# Fitting a minibinder to a DarT family protein

The starting design is a 63-residue minibinder that lays two helices against its target, a DarT ssDNA thymidine ADP-ribosyltransferase family protein from Roseobacteraceae. Every structure and effect described here comes from computational prediction, not measurement.

Target sequence: MTLTKFIERIRAGHVLKSLYHFTDRQNLTSINQHGILSKNEMKRRGFWPVKPSGNQWSWDADDIKGISDYVSICMTRDHPMCHTAVVEQRISDPCDICIDPIVLNQEGVLFCFDIANKTGVSLQALTDILPQIDTAVLYDRTDWKNAEIQDRLKKVKKYEILIPNAVPTNIIQRVIDK

Starting binder: MEELDEQEYEIELMYYSLKNIYEESQEMLDEGGATDEQIKVMFKYFYKQVKKFLKAVKEFLEN

Predicted starting complex, target first:
């Protein structure tokens, strides 16, 4: 599977048709002006978000693991870290930002099959692992009542895509209230 | 007919998402260590999701 075919696959999804970034609605003014910025890109520009999308321990782990140069985005609207961020009160007004999958054409995009800042999770170049991504459970109509499908859904909700530096405003599509 | 089938499927996915949030909340409660404030926030967030789900189901049933 080529990257172009992968992008087309996402756009043709049955229900999920975008990539998603969960955040606090308080960040939308900055995002609408500047795009979604990585932590280090915000520092380089002298900005600080009103409500960061990650928790403080996530940022500390990002610095150690070297992922603070990336914007983390999800392939579903069900990433478990969103619930964690809300419960831990790092996000008070959650929303999903829908991102055009054309963003994947940027150089240096990474992928991980589990929560990116978790110990032992590998960061891999997206183009190296495209055949391993479970696009069928993500983008086809599935029998969610089937136990095998439920297990696959639990795995894909943890997928993260790491975009270097920034997601520009011109490929942000819409915002979904959570 | 096709639009109703898609609306029904979207409701099924909302149920799955709500079930995930329920299970994640239950795991946090079972592990212990959540503060009283975190429990209140957890309930408020879950209740919001229930309201969205019930609204979607009601709109579907009224079609």
């Amino acid at each position: 599977m080529t990257l172009t075919k992968f992008i087309e696959r996402i756009r043709a999804g049955h229900v999920l048709k975008s990539l998603y970034h969960f955040t606090d609605r308080q960040n939308l003014t900055s995002i609408n002006q500047h795009g979604i910025l990585s932590k280090n890109e915000m520092k380089r520009r002298g900005f600080w978000p009103v409500k960061p999308s990650g928790n403080q321990w996530s940022w500390d782990a990002d610095d150690i693991k070297g992922i603070s140069d990336y914007v983390s985005i999800c392939m579903t609207r069900d990433h478990p870290m969103c619930h964690t961020a809300v419960v831990e009160q790092r996000i008070s007004d959650p929303c999903d930002i829908c991102i055009d999958p054309i963003v994947l054409n940027q150089e240096g995009v990474l992928f991980c099959f589990d929560i990116a800042n978790k110990t032992g999770v590998s960061l891999q170049a997206l183009t190296d692992i495209l055949p391993q991504i479970d696009t069928a459970v993500l983008y086809d109509r599935t029998d969610w009542k089937n136990a095998e499908i439920q297990d696959r859904l639990k795995k894909v909700k943890k997928y993260e895509i790491l975009i270097p530096n920034a997601v520009p405003t011109n490929i942000i599509q819409r915002v979904i209230d959570k | 007919m096709e639009e109703l089938d898609e609306q029904e499927y979207e409701i099924e996915l909302m149920y799955y998402s709500l079930k995930n949030i329920y299970e994640e909340s239950q795991e946090m409660l079972d592990e212990g260590g959540a503060t009283d404030e975190q429990i209140k926030v957890m309930f408020k967030y879950f209740y919001k999701q229930v309201k969205k789900f019930l609204k979607a189901v009601k709109e579907f049933l009224e079609n």

On the binder's first helix, Tyr9 and Leu13 rest on target Val15, Ser17 hydrogen-bonds to target Asp78, and Glu24 pairs with target Lys157. The second helix covers target Val86 and Val87 and reaches the target's C-terminus. Each variant changes binder residues in the parent sequence, meaning the best design so far, and is compared with it.

## The central polar patch and the target's C-terminus

Problem: What does changing Ile21 to Asn do to complex formation?

Solution: Complex formation is predicted to be favoured, and Asn21 joins the parent sequence. Both side chains only graze target His83, so local contacts do not explain the gain. Elsewhere, binder Tyr16 meets target Trp144, and binder Val41 meets target Val87.

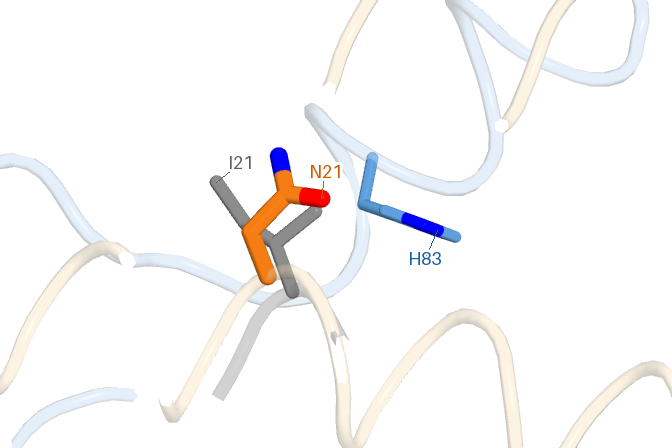
Ile21 to Asn beside target His83, with the old side chain gray, the new one orange and target residues blue. Throughout, dashed lines are the polar contacts of just the one model drawn; only those that persist from model to model count as bonds in the text.

Problem: Would Ser17 to Asp make the binder hold its target any differently?

Solution: Yes, more weakly by prediction, so serine stays. The hydrogen bond to target Asp78 gives way to two neighbouring negative charges, which probably repel in this setting.

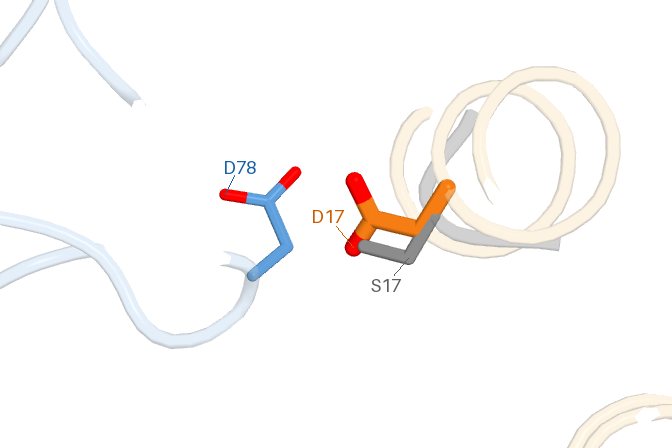
Ser17 to Asp beside target Asp78.

Problem: Could you tell me whether Lys52 to Asn improves affinity?

Solution: No, predicted affinity is steady, and the change is not kept. A hydrogen bond to the backbone of target Asp177 disappears, while binder Lys48 gains a salt bridge to that residue.

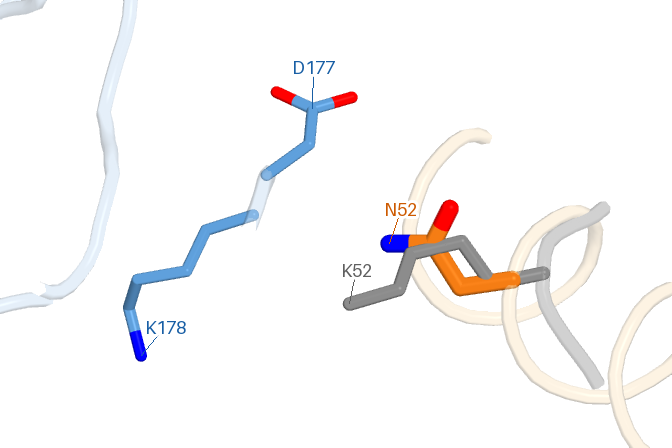
Lys52 to Asn beside target Asp177 and Lys178.

## Along both helices

Problem: Do Tyr15 to Arg, Asn20 to Asp and Glu37 to Tyr together render the binder less effective?

Solution: Yes, it is predicted to be far less effective, and all are dropped. Arg15 still lies against target Trp144, and Tyr37 settles on target Gln89, but binder Val41 loses target Val87 and Gln89. Asp20 pairs with target Lys157 while approaching the negative target Asp78. Repulsion and lost packing may both contribute, but no single change can be blamed.

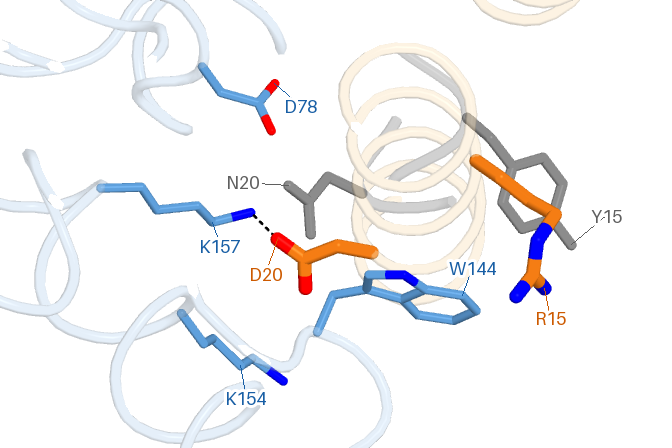
Asn20 to Asp and Tyr15 to Arg, with target Asp78, Trp144, Lys154 and Lys157.

Problem: How do Glu8 to Leu, Glu24 to Arg and Gln38 to Met affect complex formation?

Solution: It is predicted to be favoured, and all three enter the parent sequence. Position 24 keeps target His83 but exchanges its contacts with target Pro80 and Lys157 for a hydrogen bond to target Thr84. Met38 covers target Val87 as glutamine did, with a more hydrophobic side chain. Position 8 has no lasting contact either way. The credit belongs to the set.

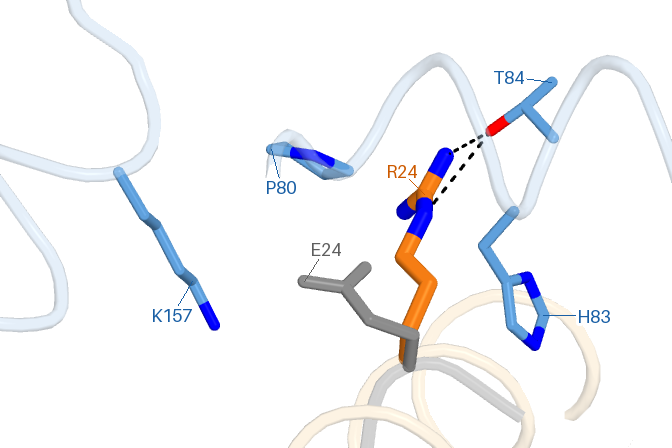
Glu24 to Arg, with target Pro80, His83, Thr84 and Lys157.

Problem: Would Asn21 to Lys alter how strongly the binder binds?

Solution: No, modelled binding is essentially the same, so Asn21 remains. Lysine keeps a backbone hydrogen bond with target His83, leans on that residue and adds a salt bridge to target Asp78. Burying charges costs hydration, which may cancel the attraction.

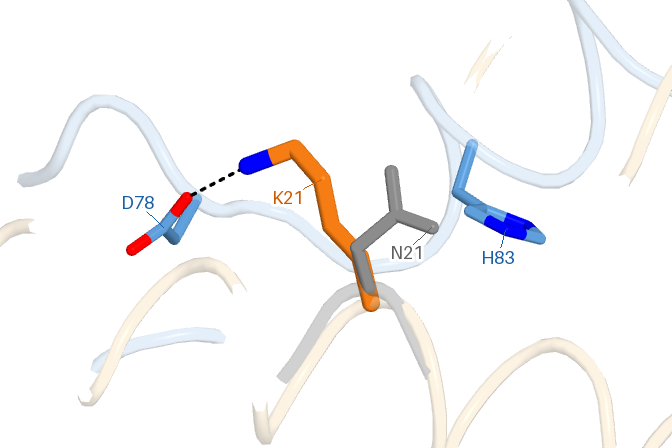
Asn21 to Lys beside target Asp78 and His83.

Problem: Can you say whether Tyr9 to Val, Val41 to Leu and Lys48 to Asp improve affinity?

Solution: No, predicted affinity drops, and the parent sequence stands. Tyrosine spans target His14, Val15 and Arg141 and bonds to the backbone of target Thr142, whereas little Val9 only brushes His14. Leu41 loses target Val86, and Asp48 lets go of target Lys178. Binder Asp5 and Glu6 also lose their salt bridges to target Arg141. Any of these losses could matter.

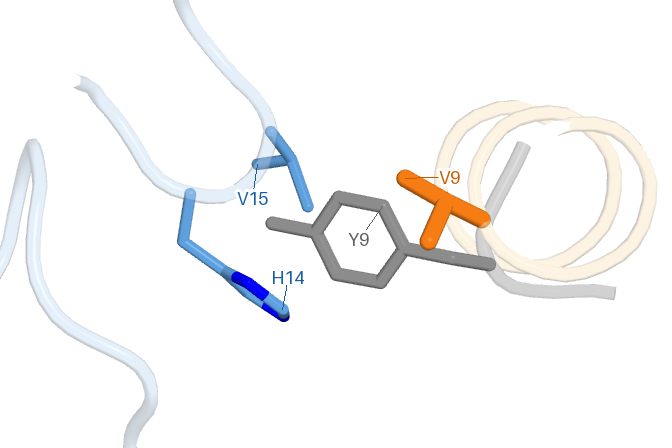
Tyr9 to Val near target His14 and Val15, with the old binder laid onto the new pose.

## The middle of the first helix

Problem: Does Tyr16 to Phe make the binder less effective?

Solution: No, it is predicted to be equally effective, and Tyr16 stays. Either ring sits against target Trp144, Gln150 and Leu153, suggesting that the hydroxyl adds little.

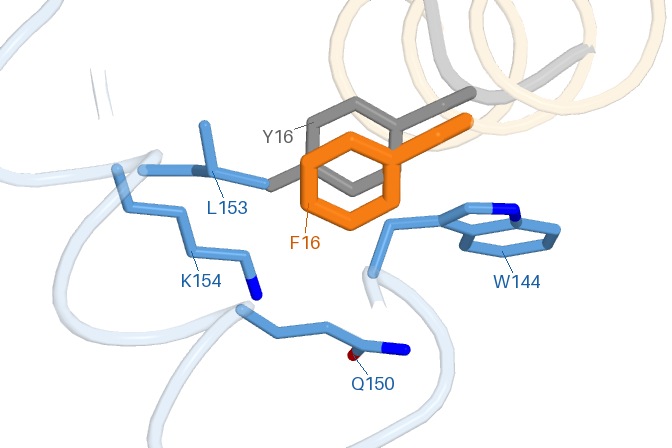
Tyr16 to Phe, with target Trp144, Gln150, Leu153 and Lys154.

Problem: What does Ser17 to Asp do to complex formation in the present parent sequence?

Solution: Complex formation is predicted to be favoured, and Asp17 is carried forward. In place of serine's hydrogen bond, aspartate again sits close to target Asp78, but now also forms a salt bridge with target Lys157. That lysine was paired with binder Glu24 in the earlier parent sequence. Plausibly, Arg24 frees it and, by pairing with target Asp78 here, eases the repulsion. A change can reverse its effect when its neighbours differ.

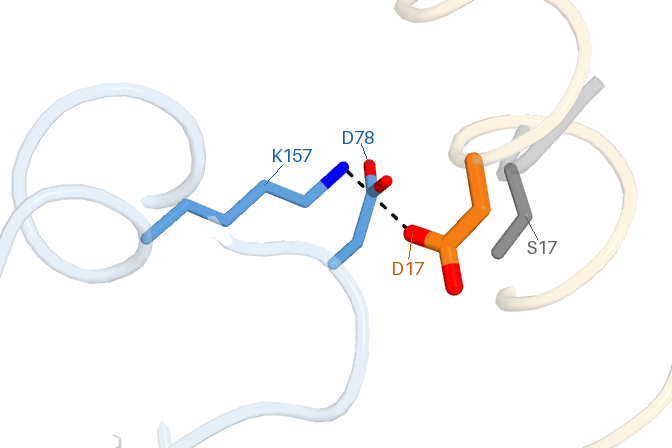
Ser17 to Asp beside target Asp78 and Lys157.

Problem: Would Asn20 to Glu leave binding any different?

Solution: No, computed binding is much the same, and Asn20 stays. Glutamate keeps the contact with target Lys154 and pairs with target Lys157, but its closeness to target Asp78 may offset that.

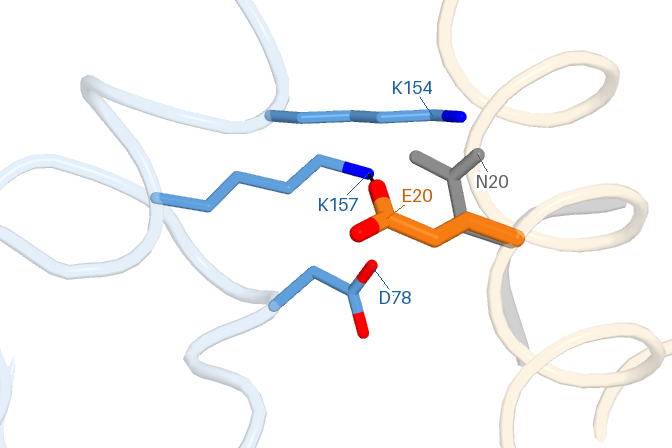
Asn20 to Glu, with target Asp78, Lys154 and Lys157.

Problem: Could you tell me whether Glu10 to Thr, Asp17 to Glu and Glu23 to Ser raise affinity?

Solution: No, affinity is expected to fall, and none is kept. All three positions lose steady contact, removing salt bridges to target Arg77, Lys157 and Lys154, respectively. Glu17 keeps the charge without the pairing, so length may matter, though its share of the loss is unknown.

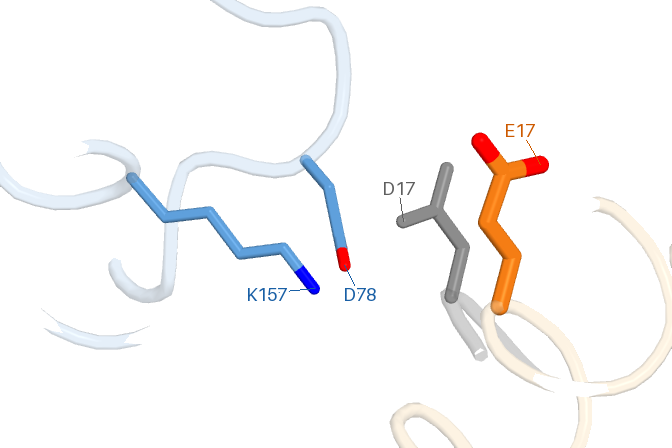
Asp17 to Glu beside target Asp78 and Lys157.

## The two ends of the binding face

Problem: Does Tyr9 to Arg render the binder less effective?

Solution: No, it is modelled as equally effective, and Tyr9 remains. Arginine's long side chain still covers target His14, Val15, Arg141 and Trp144. It keeps the hydrogen bond to the target backbone at Thr142, though not at Asp140.

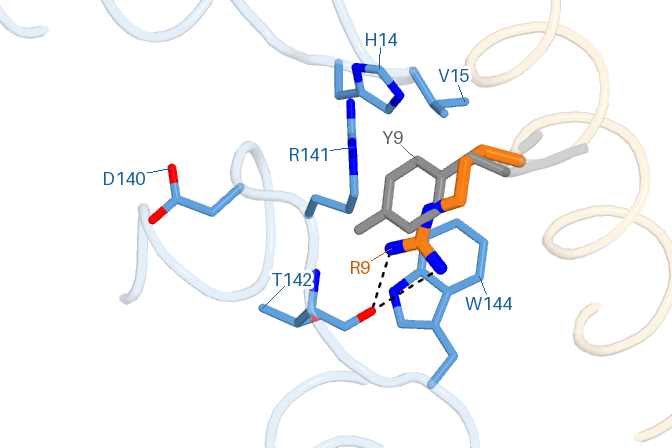
Tyr9 to Arg, with target His14, Val15, Asp140, Arg141, Thr142 and Trp144.

Problem: How does Lys52 to Ala affect complex formation?

Solution: It is predicted to be unaffected, and the change is set aside. Alanine cannot bond to the backbone of target Asp177 as lysine does. As with asparagine here, that bond appears dispensable.

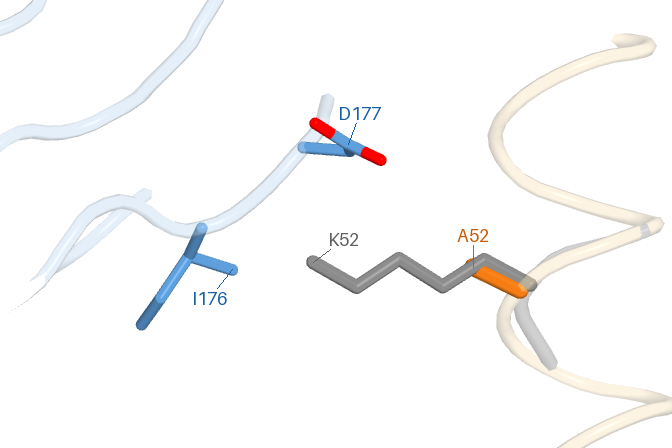
Lys52 to Ala beside target Ile176 and Asp177.

## Around target Pro80 and His83

Problem: Would Arg24 to Leu make the binder bind any differently?

Solution: Yes, it is predicted to bind more weakly, so Arg24 stays. Leucine still touches target Pro80 and His83, but cannot supply arginine's salt bridge to target Asp78 or its hydrogen bond to that residue's backbone.

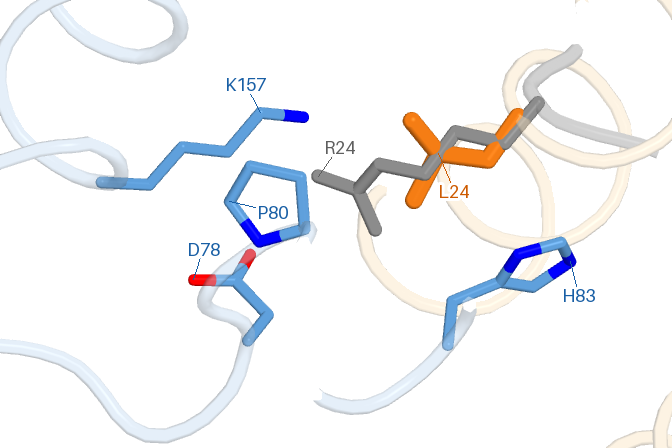
Arg24 to Leu, with target Asp78, Pro80, His83 and Lys157.

Problem: Can you say whether Arg24 to Ile improves affinity?

Solution: No, computed affinity drops, and the parent sequence stands. Isoleucine likewise keeps the packing and loses target Asp78. Two hydrophobic shapes faring alike suggest that arginine's polar contacts matter, despite its nearness to the positive target Lys157.

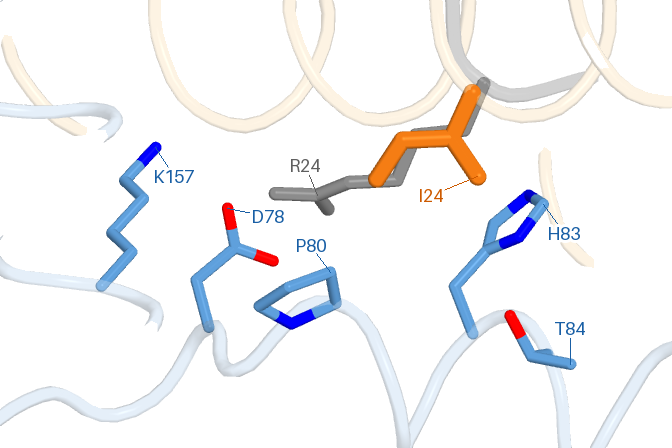
Arg24 to Ile, with target Asp78, Pro80, His83, Thr84 and Lys157.

## Around target Trp144

Problem: Does Tyr16 to Val leave the binder less effective?

Solution: No, predicted binding is about equal, and Tyr16 is retained. Valine keeps target Gln150 but loses target Trp144. New polar contacts, including binder Glu12 with target Lys145 and binder Lys19 with target Gln150, may compensate.

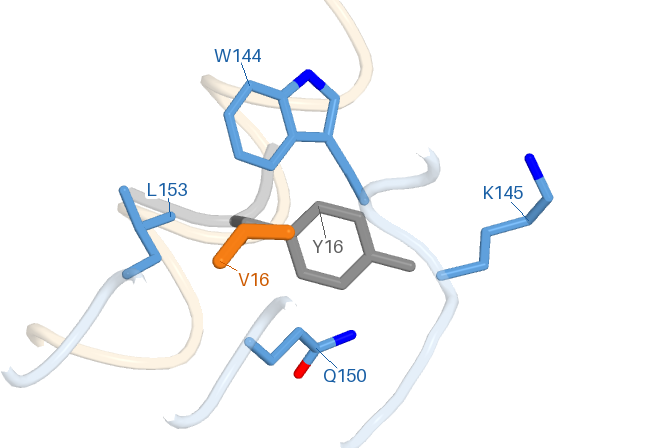
Tyr16 to Val, with target Trp144, Lys145, Gln150 and Leu153.

Problem: What does Tyr9 to Phe do to complex formation?

Solution: It is predicted to make essentially no difference, so Tyr9 stays. The ring still lies against target His14, Val15, Arg141 and Trp144. The lost hydrogen bonds to the target backbone at Asp140 and Thr142 seem to matter little.

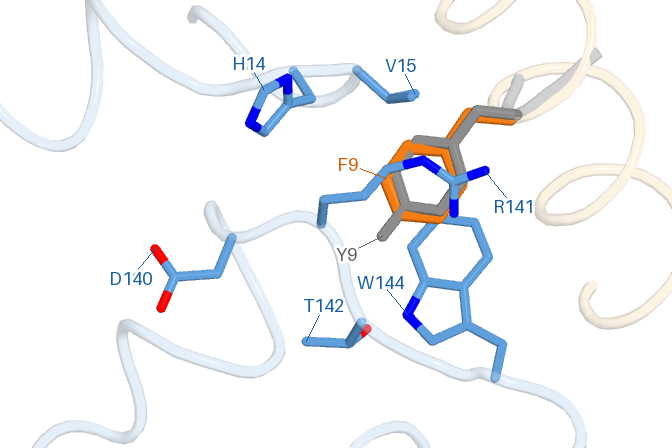
Tyr9 to Phe, with target His14, Val15, Asp140, Arg141, Thr142 and Trp144.

## The whole interface

The best design carries Glu8 to Leu, Ser17 to Asp, Ile21 to Asn, Glu24 to Arg and Gln38 to Met. It is predicted to bind far better than the starting design, with a confidently modelled interface.

Final binder: MEELDEQLYEIELMYYDLKNNYERSQEMLDEGGATDEMIKVMFKYFYKQVKKFLKAVKEFLEN

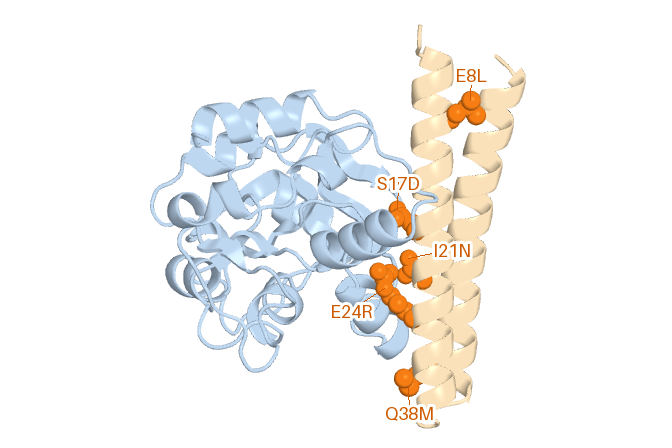
The final complex, with the target pale blue, the binder pale orange and side chains that differ from the start as orange spheres.

The predictions favour a matched set of charges facing target Asp78 and Lys157: arginine at binder position 24 and, in that background, aspartate at 17. Position 21 does better with polar asparagine than with isoleucine, and lysine serves about as well as asparagine. Position 9 accepts tyrosine, phenylalanine or arginine, all large enough to span target His14 to Trp144. Binder Leu13 adds hydrophobic packing nearby, as Met28, Met38, Val41, Met42 and Tyr45 do around target Val86 and Val87, though none is tested alone. Binder positions 16 and 52 are tolerant.

The predictions disfavour leucine or isoleucine at 24 and an acid beside target Asp78 without a positive partner. Less certainly, because those changes come in groups, they argue against shrinking position 9 or removing the salt bridges of binder Glu10, Asp17 and Glu23.